# Nanobody design against a RelE/StbE family toxin

The target is a bacterial type II toxin-antitoxin system mRNA interferase toxin of the RelE/StbE family.

Target sequence: MDKPCEVYASKRFERQLNKLPRYIQSSIQAWVASVEEEGVRKVRLLKGYHDEPLRGKRRGERSVRLSRAYRLFYTEDEHESFLIIRILEVNKHDY

Starting nanobody, numbered sequentially along the chain: DVQLQASGGGSVQAGGSLRLSCVASQNISSFNSLGWYRQVPGSQRERVALIWVILPIYAGSVEGRFTISRDNAKNSIYLQMNNLKPEDSAVYYCRASNGRDYWGQGTQVTVSS

All structures and changes in binding described here are computed predictions, not measurements.

## CDR3 at the target's E6 and Y8

The predicted effect of the first trial, G99V in the binder's CDR3, is stronger binding. Glycine and valine both only graze the target's Y8, so the contacts do not explain the gain, though valine may make the loop less flexible. G99V is carried forward in the running best.

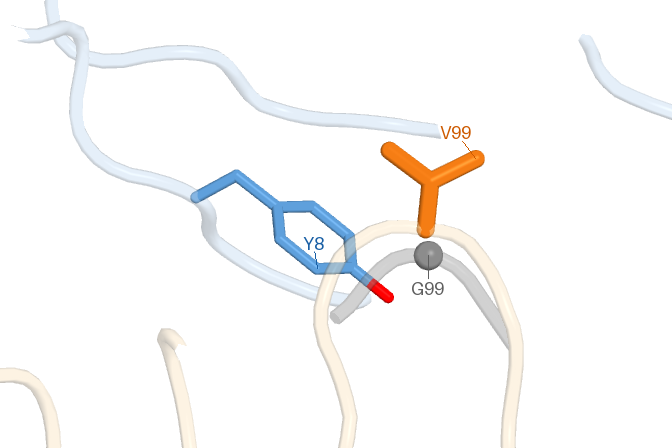
G99V beside target Y8, with the old side chain in gray, the new one in orange and the target's residues in blue. Dashes in these pictures mark polar contacts in a single prediction; a bond that most other predictions lack is treated as absent in the text.

For the R95S variant, predicted affinity declines sharply. The binder's R95 forms a salt bridge with the target's E6, and with serine the complex can no longer be modelled reliably. A short, neutral side chain presumably leaves that acid without a partner. R95 stays.

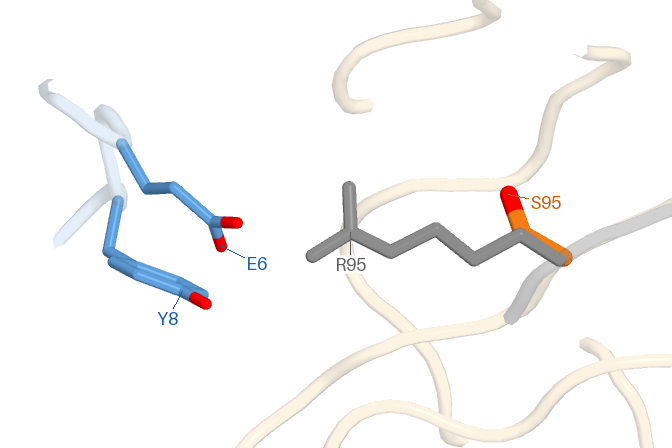
R95S laid onto the earlier design's pose, with target E6 and Y8.

Following V99M, computed binding is essentially unaltered. The longer methionine rests against the target's Y8 and I84, whereas valine only brushes Y8. The cost of ordering a flexible side chain may offset the added contact. The running best keeps valine.

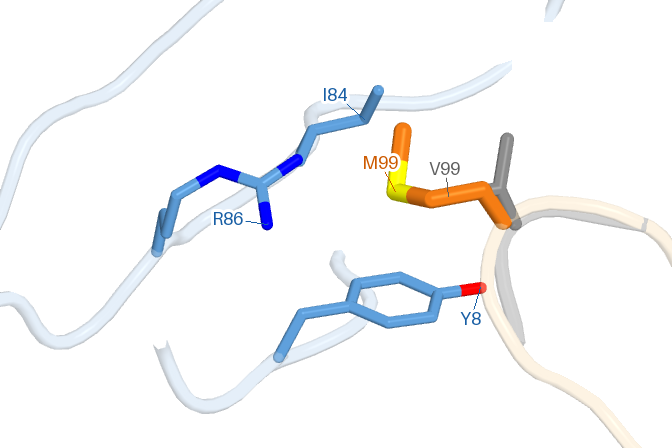
V99M with target Y8, I84 and R86.

## CDR2 against the target's helices

The model estimates that L55Y greatly diminishes binding. Tyrosine keeps leucine's contacts with the target's L17, Q25 and Q29 and adds a hydrogen bond to Q25. However, the binder's W52, I54 and I57 lose their packing against target A9, N18 and V32, respectively. The larger ring probably displaces the surrounding loop, and leucine is retained.

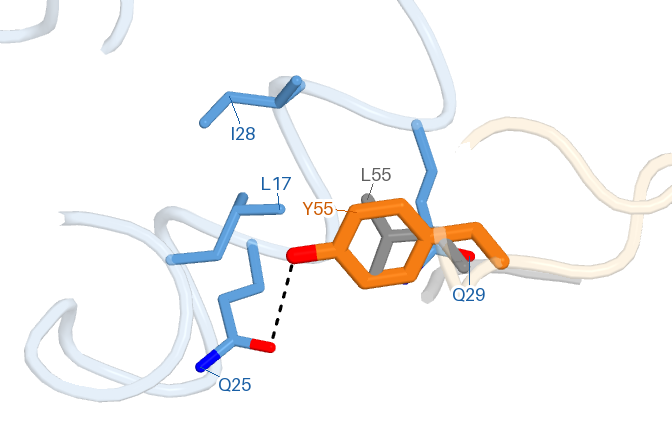
L55Y with target L17, Q25, I28 and Q29.

With I54L next door, binding appears diminished in the prediction. Isoleucine sits against the target's L17 and N18, but leucine hardly reaches them, and the binder's W52 also loses contact with target I28. The two side chains are the same size, so the position of the branch seems to matter. I54 stays.

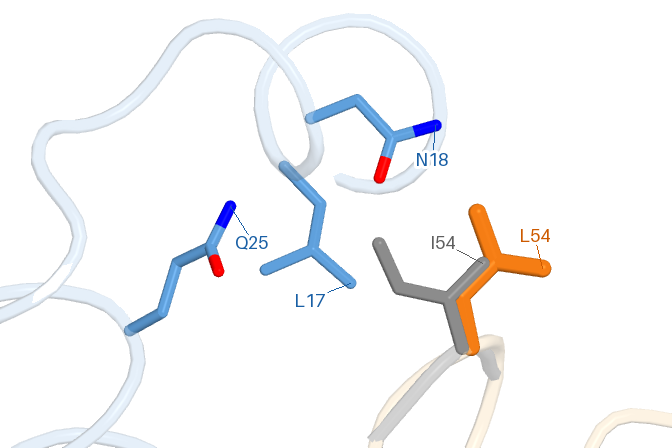
I54L with target L17, N18 and Q25.

## Along the target's strand from E6 to A9

Back in CDR3, S97R is expected to make binding neither stronger nor weaker. Serine hydrogen-bonds to the target's Y8. Arginine instead lies along E6 and Y8, hydrogen-bonds to the V7 backbone and forms a salt bridge with E36, while the binder's W52 loses contact with target I28. That loss, or the cost of stripping water from charged groups, may cancel the new interactions. The mutation is not kept.

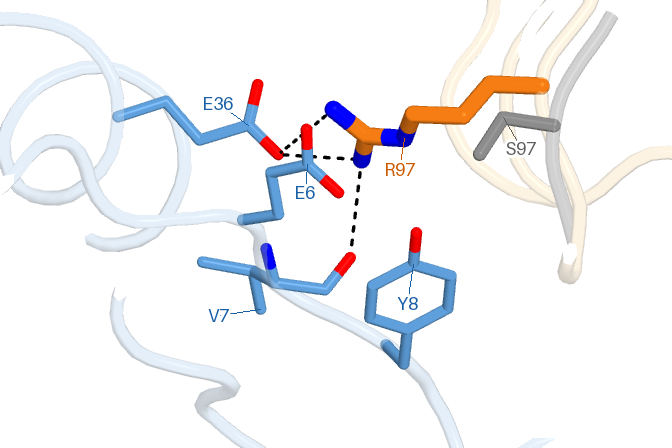
S97R with target E6, V7, Y8 and E36.

For the W52V variant in CDR2, modelled affinity falls steeply. The tryptophan hydrogen-bonds to the target's V7 backbone and covers a hydrophobic patch of V7, A9, F13, I28, V32 and I87, spanning strands and helices. Valine yields no dependable placement of the binder, probably because it is much too small to fill this site. W52 is retained.

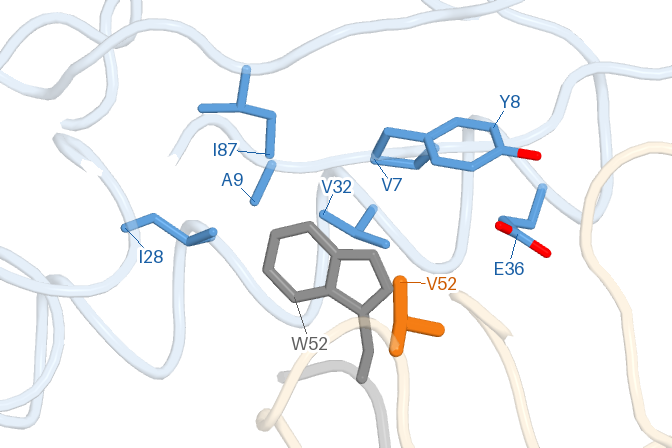
W52V with target V7, Y8, A9, I28, V32, E36 and I87.

Following D101S in CDR3, predicted binding is enhanced. The aspartate holds a negative charge close to the target's E6, whereas serine makes no lasting contact with the target. The gain most likely comes from relieving repulsion beside the acid that pairs with the binder's R95. D101S joins G99V in the running best.

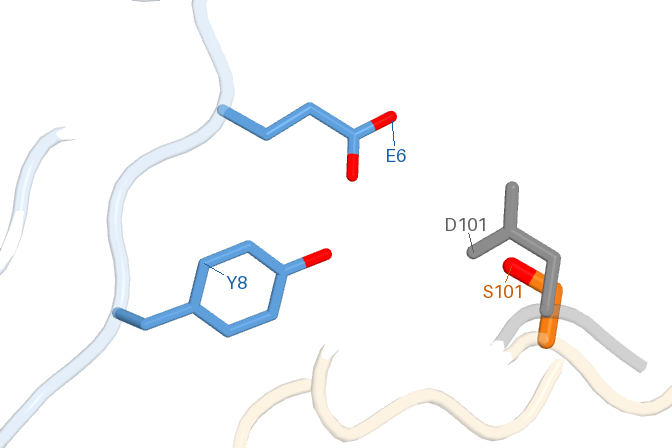
D101S with target E6 and Y8.

The model estimates that N32S, in CDR1, weakens binding considerably. Asparagine hydrogen-bonds to the backbone of the target's V7 and A9 and leans on Y8. Serine loses those bonds and only skims Y8 and E14, although the binder's V53 gains contact with E14. The shorter side chain seems unable to reach the strand's backbone, and N32 stays.

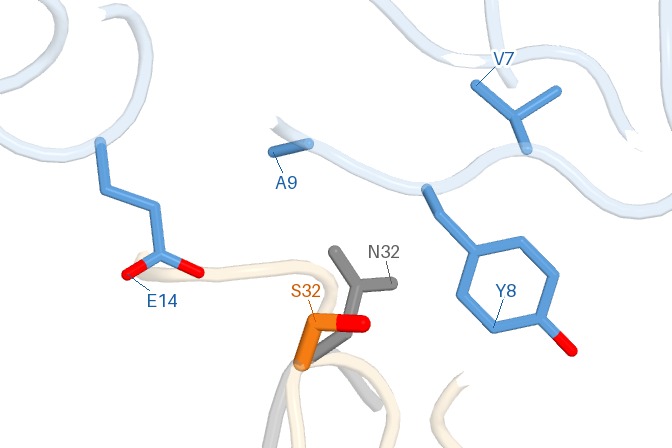
N32S with target V7, Y8, A9 and E14.

In the presence of S97W, modelled binding appears greatly enhanced. In the running best, serine now makes only glancing contact with the target's Y8, while tryptophan packs against it. The binder's W52 also gains contact with Y8, and V99 with target H79, though N32 gives up its hydrogen bond to target V7. A broad aromatic face plausibly suits the tyrosine and helps neighboring residues settle around it. S97W is carried forward.

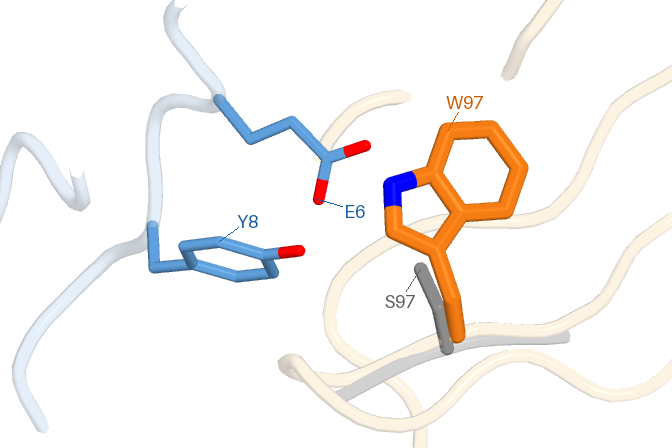
S97W with target E6 and Y8.

## CDR2 at the target's Q29

The predicted effect of P56T is much weaker binding. Both residues hydrogen-bond to the target's Q29 through their backbone, so the differences lie elsewhere. The binder's V53 gains contact with target E14, but W52 comes away from target Y8 and V99 from H79. Proline's rigid ring may hold CDR2 in a shape that seats the whole binder, and it is kept.

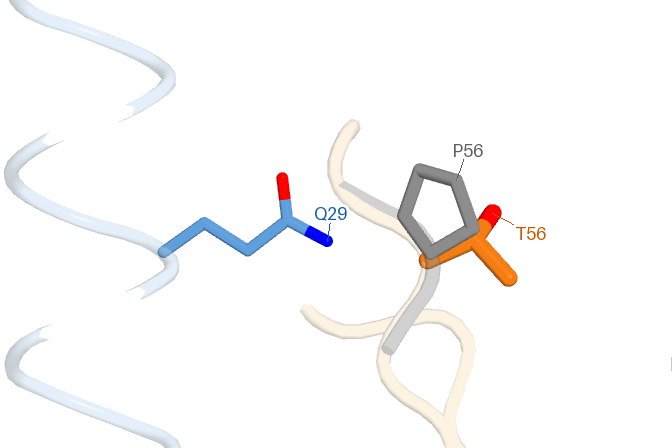
P56T with target Q29.

## CDR1 and CDR3 around the target's Y8

For the N32D variant, computed affinity drops markedly. The binder's asparagine rests on the target's Y8 and hydrogen-bonds to the A9 backbone, while aspartate leaves the binding position uncertain. Although nearly identical in shape, aspartate lacks the amide's hydrogen-bond donor and adds a negative charge, either of which could be responsible. N32 stays.

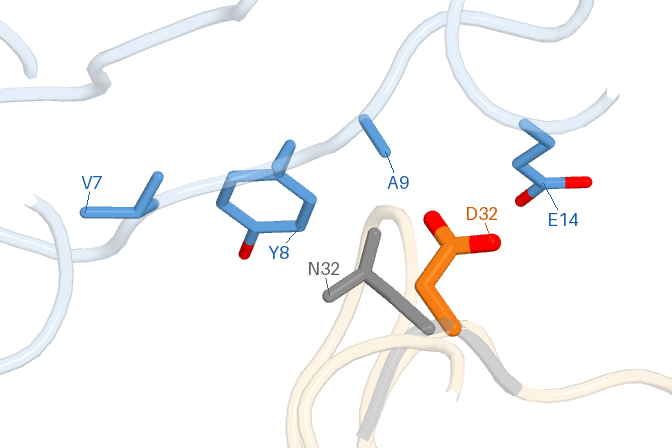
N32D with target V7, Y8, A9 and E14.

Following N98I in CDR3, predicted binding is greatly reduced. The asparagine scarcely meets the target's Y8, yet with isoleucine no convincing complex emerges. The contacts do not account for this. Asparagine may support a turn in the loop that a branched side chain cannot adopt, and the running best keeps it.

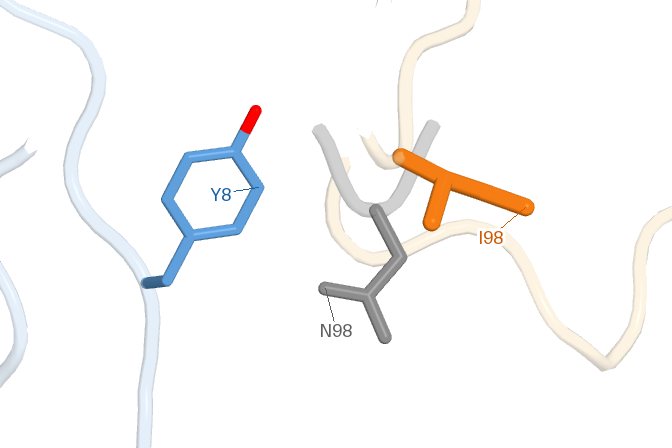
N98I with target Y8.

The model estimates that W97L diminishes binding substantially. Leucine still lies against the target's Y8, and the binder's N32 regains its hydrogen bond to the V7 backbone. However, the binder's W52 and V99 both lose their packing on Y8, and V99 also loses its backbone hydrogen bond to that residue. Hydrophobicity alone seems insufficient to organize this cluster, so W97 is retained.

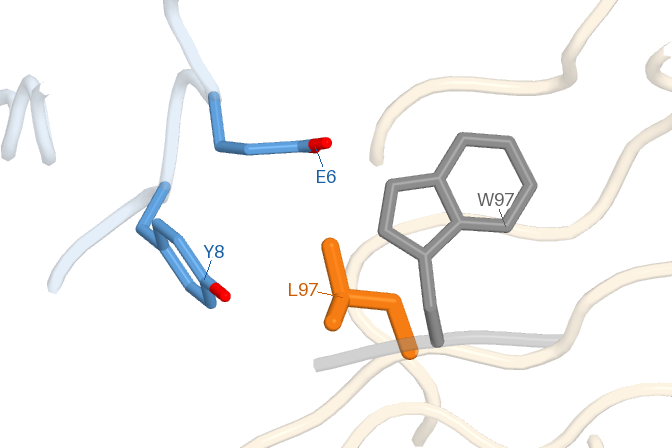
W97L with target E6 and Y8.

With R95K, binding appears much diminished in the prediction. Lysine preserves the salt bridge to the target's E6, and the binder's framework residue R47 gains one to E37. Yet W52 and V99 again lose their packing on target Y8, along with V99's backbone hydrogen bond. Taken with R95S, this suggests that the position needs arginine's reach and flat guanidinium group as well as its charge. R95 stays.

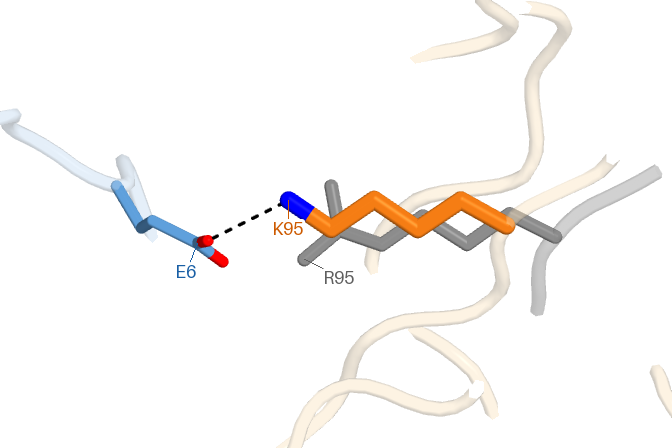
R95K with target E6.

The computed effect of N32V is far weaker binding. The binder's asparagine contacts the target's Y8 and the A9 backbone, but valine's side chain cannot hydrogen-bond, and the variant has no reliable modelled position. Serine, aspartate and valine all fall well short, which points to the amide itself as the useful feature. N32 is kept.

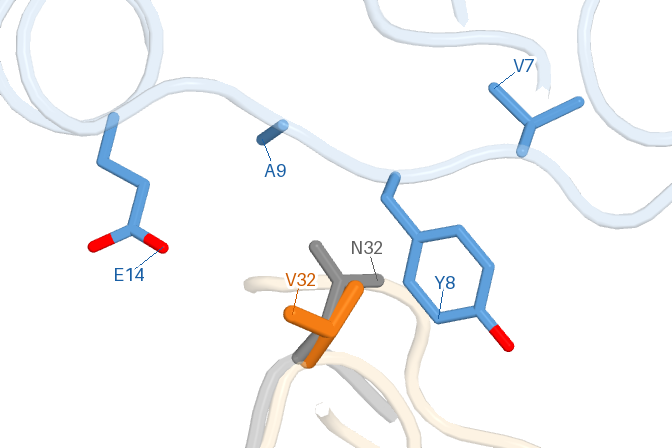
N32V laid onto the earlier design's pose, with target V7, Y8, A9 and E14.

## What the target wants from a binder

The best design overall carries G99V, D101S and S97W, all in CDR3. It is predicted to bind far better than the starting nanobody, and its interface is modelled with confidence.

Final sequence: DVQLQASGGGSVQAGGSLRLSCVASQNISSFNSLGWYRQVPGSQRERVALIWVILPIYAGSVEGRFTISRDNAKNSIYLQMNNLKPEDSAVYYCRAWNVRSYWGQGTQVTVSS

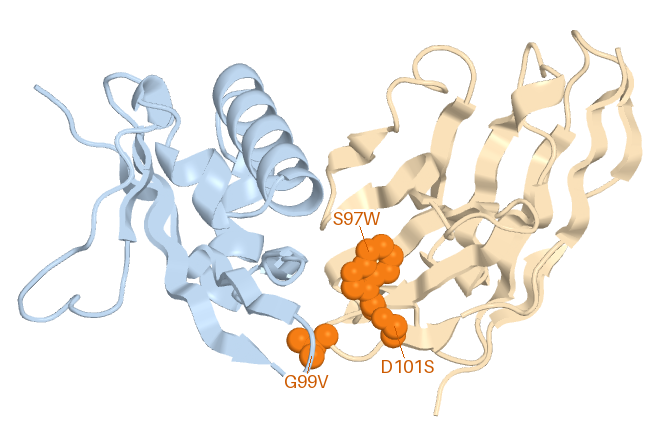
The whole final complex, with the target in pale blue, the binder in pale orange and the side chains that differ from the start as orange spheres.

The predictions favor a binder that gathers closely around the target's Y8. That means a large aromatic at binder position 97, asparagine at 32 to meet the strand's backbone, and valine at 99, where methionine does about as well. Asparagine is also preferred to isoleucine at 98, despite its marginal contact. Opposite the target's E6, they favor arginine at 95 and a neutral residue such as serine at 101.

In CDR2, the predictions favor W52 over the hydrophobic patch between strands and helices, with I54, L55 and P56 fitted to the helical surface. The binder's V53 and I57 add packing against target L17 and against V32 and A33, respectively, and R47 pairs with target E36, but these three positions are untested.

The changes they disfavor are an acid near the target's E6, smaller replacements for the binder's tryptophans, a tyrosine ring at 55 and the loss of proline at 56. Even conservative swaps at 32, 54 and 95 weaken computed binding. Added contacts alone bring no predicted gain in V99M, S97R or L55Y, so each mutation is best judged by its effect on the whole interface.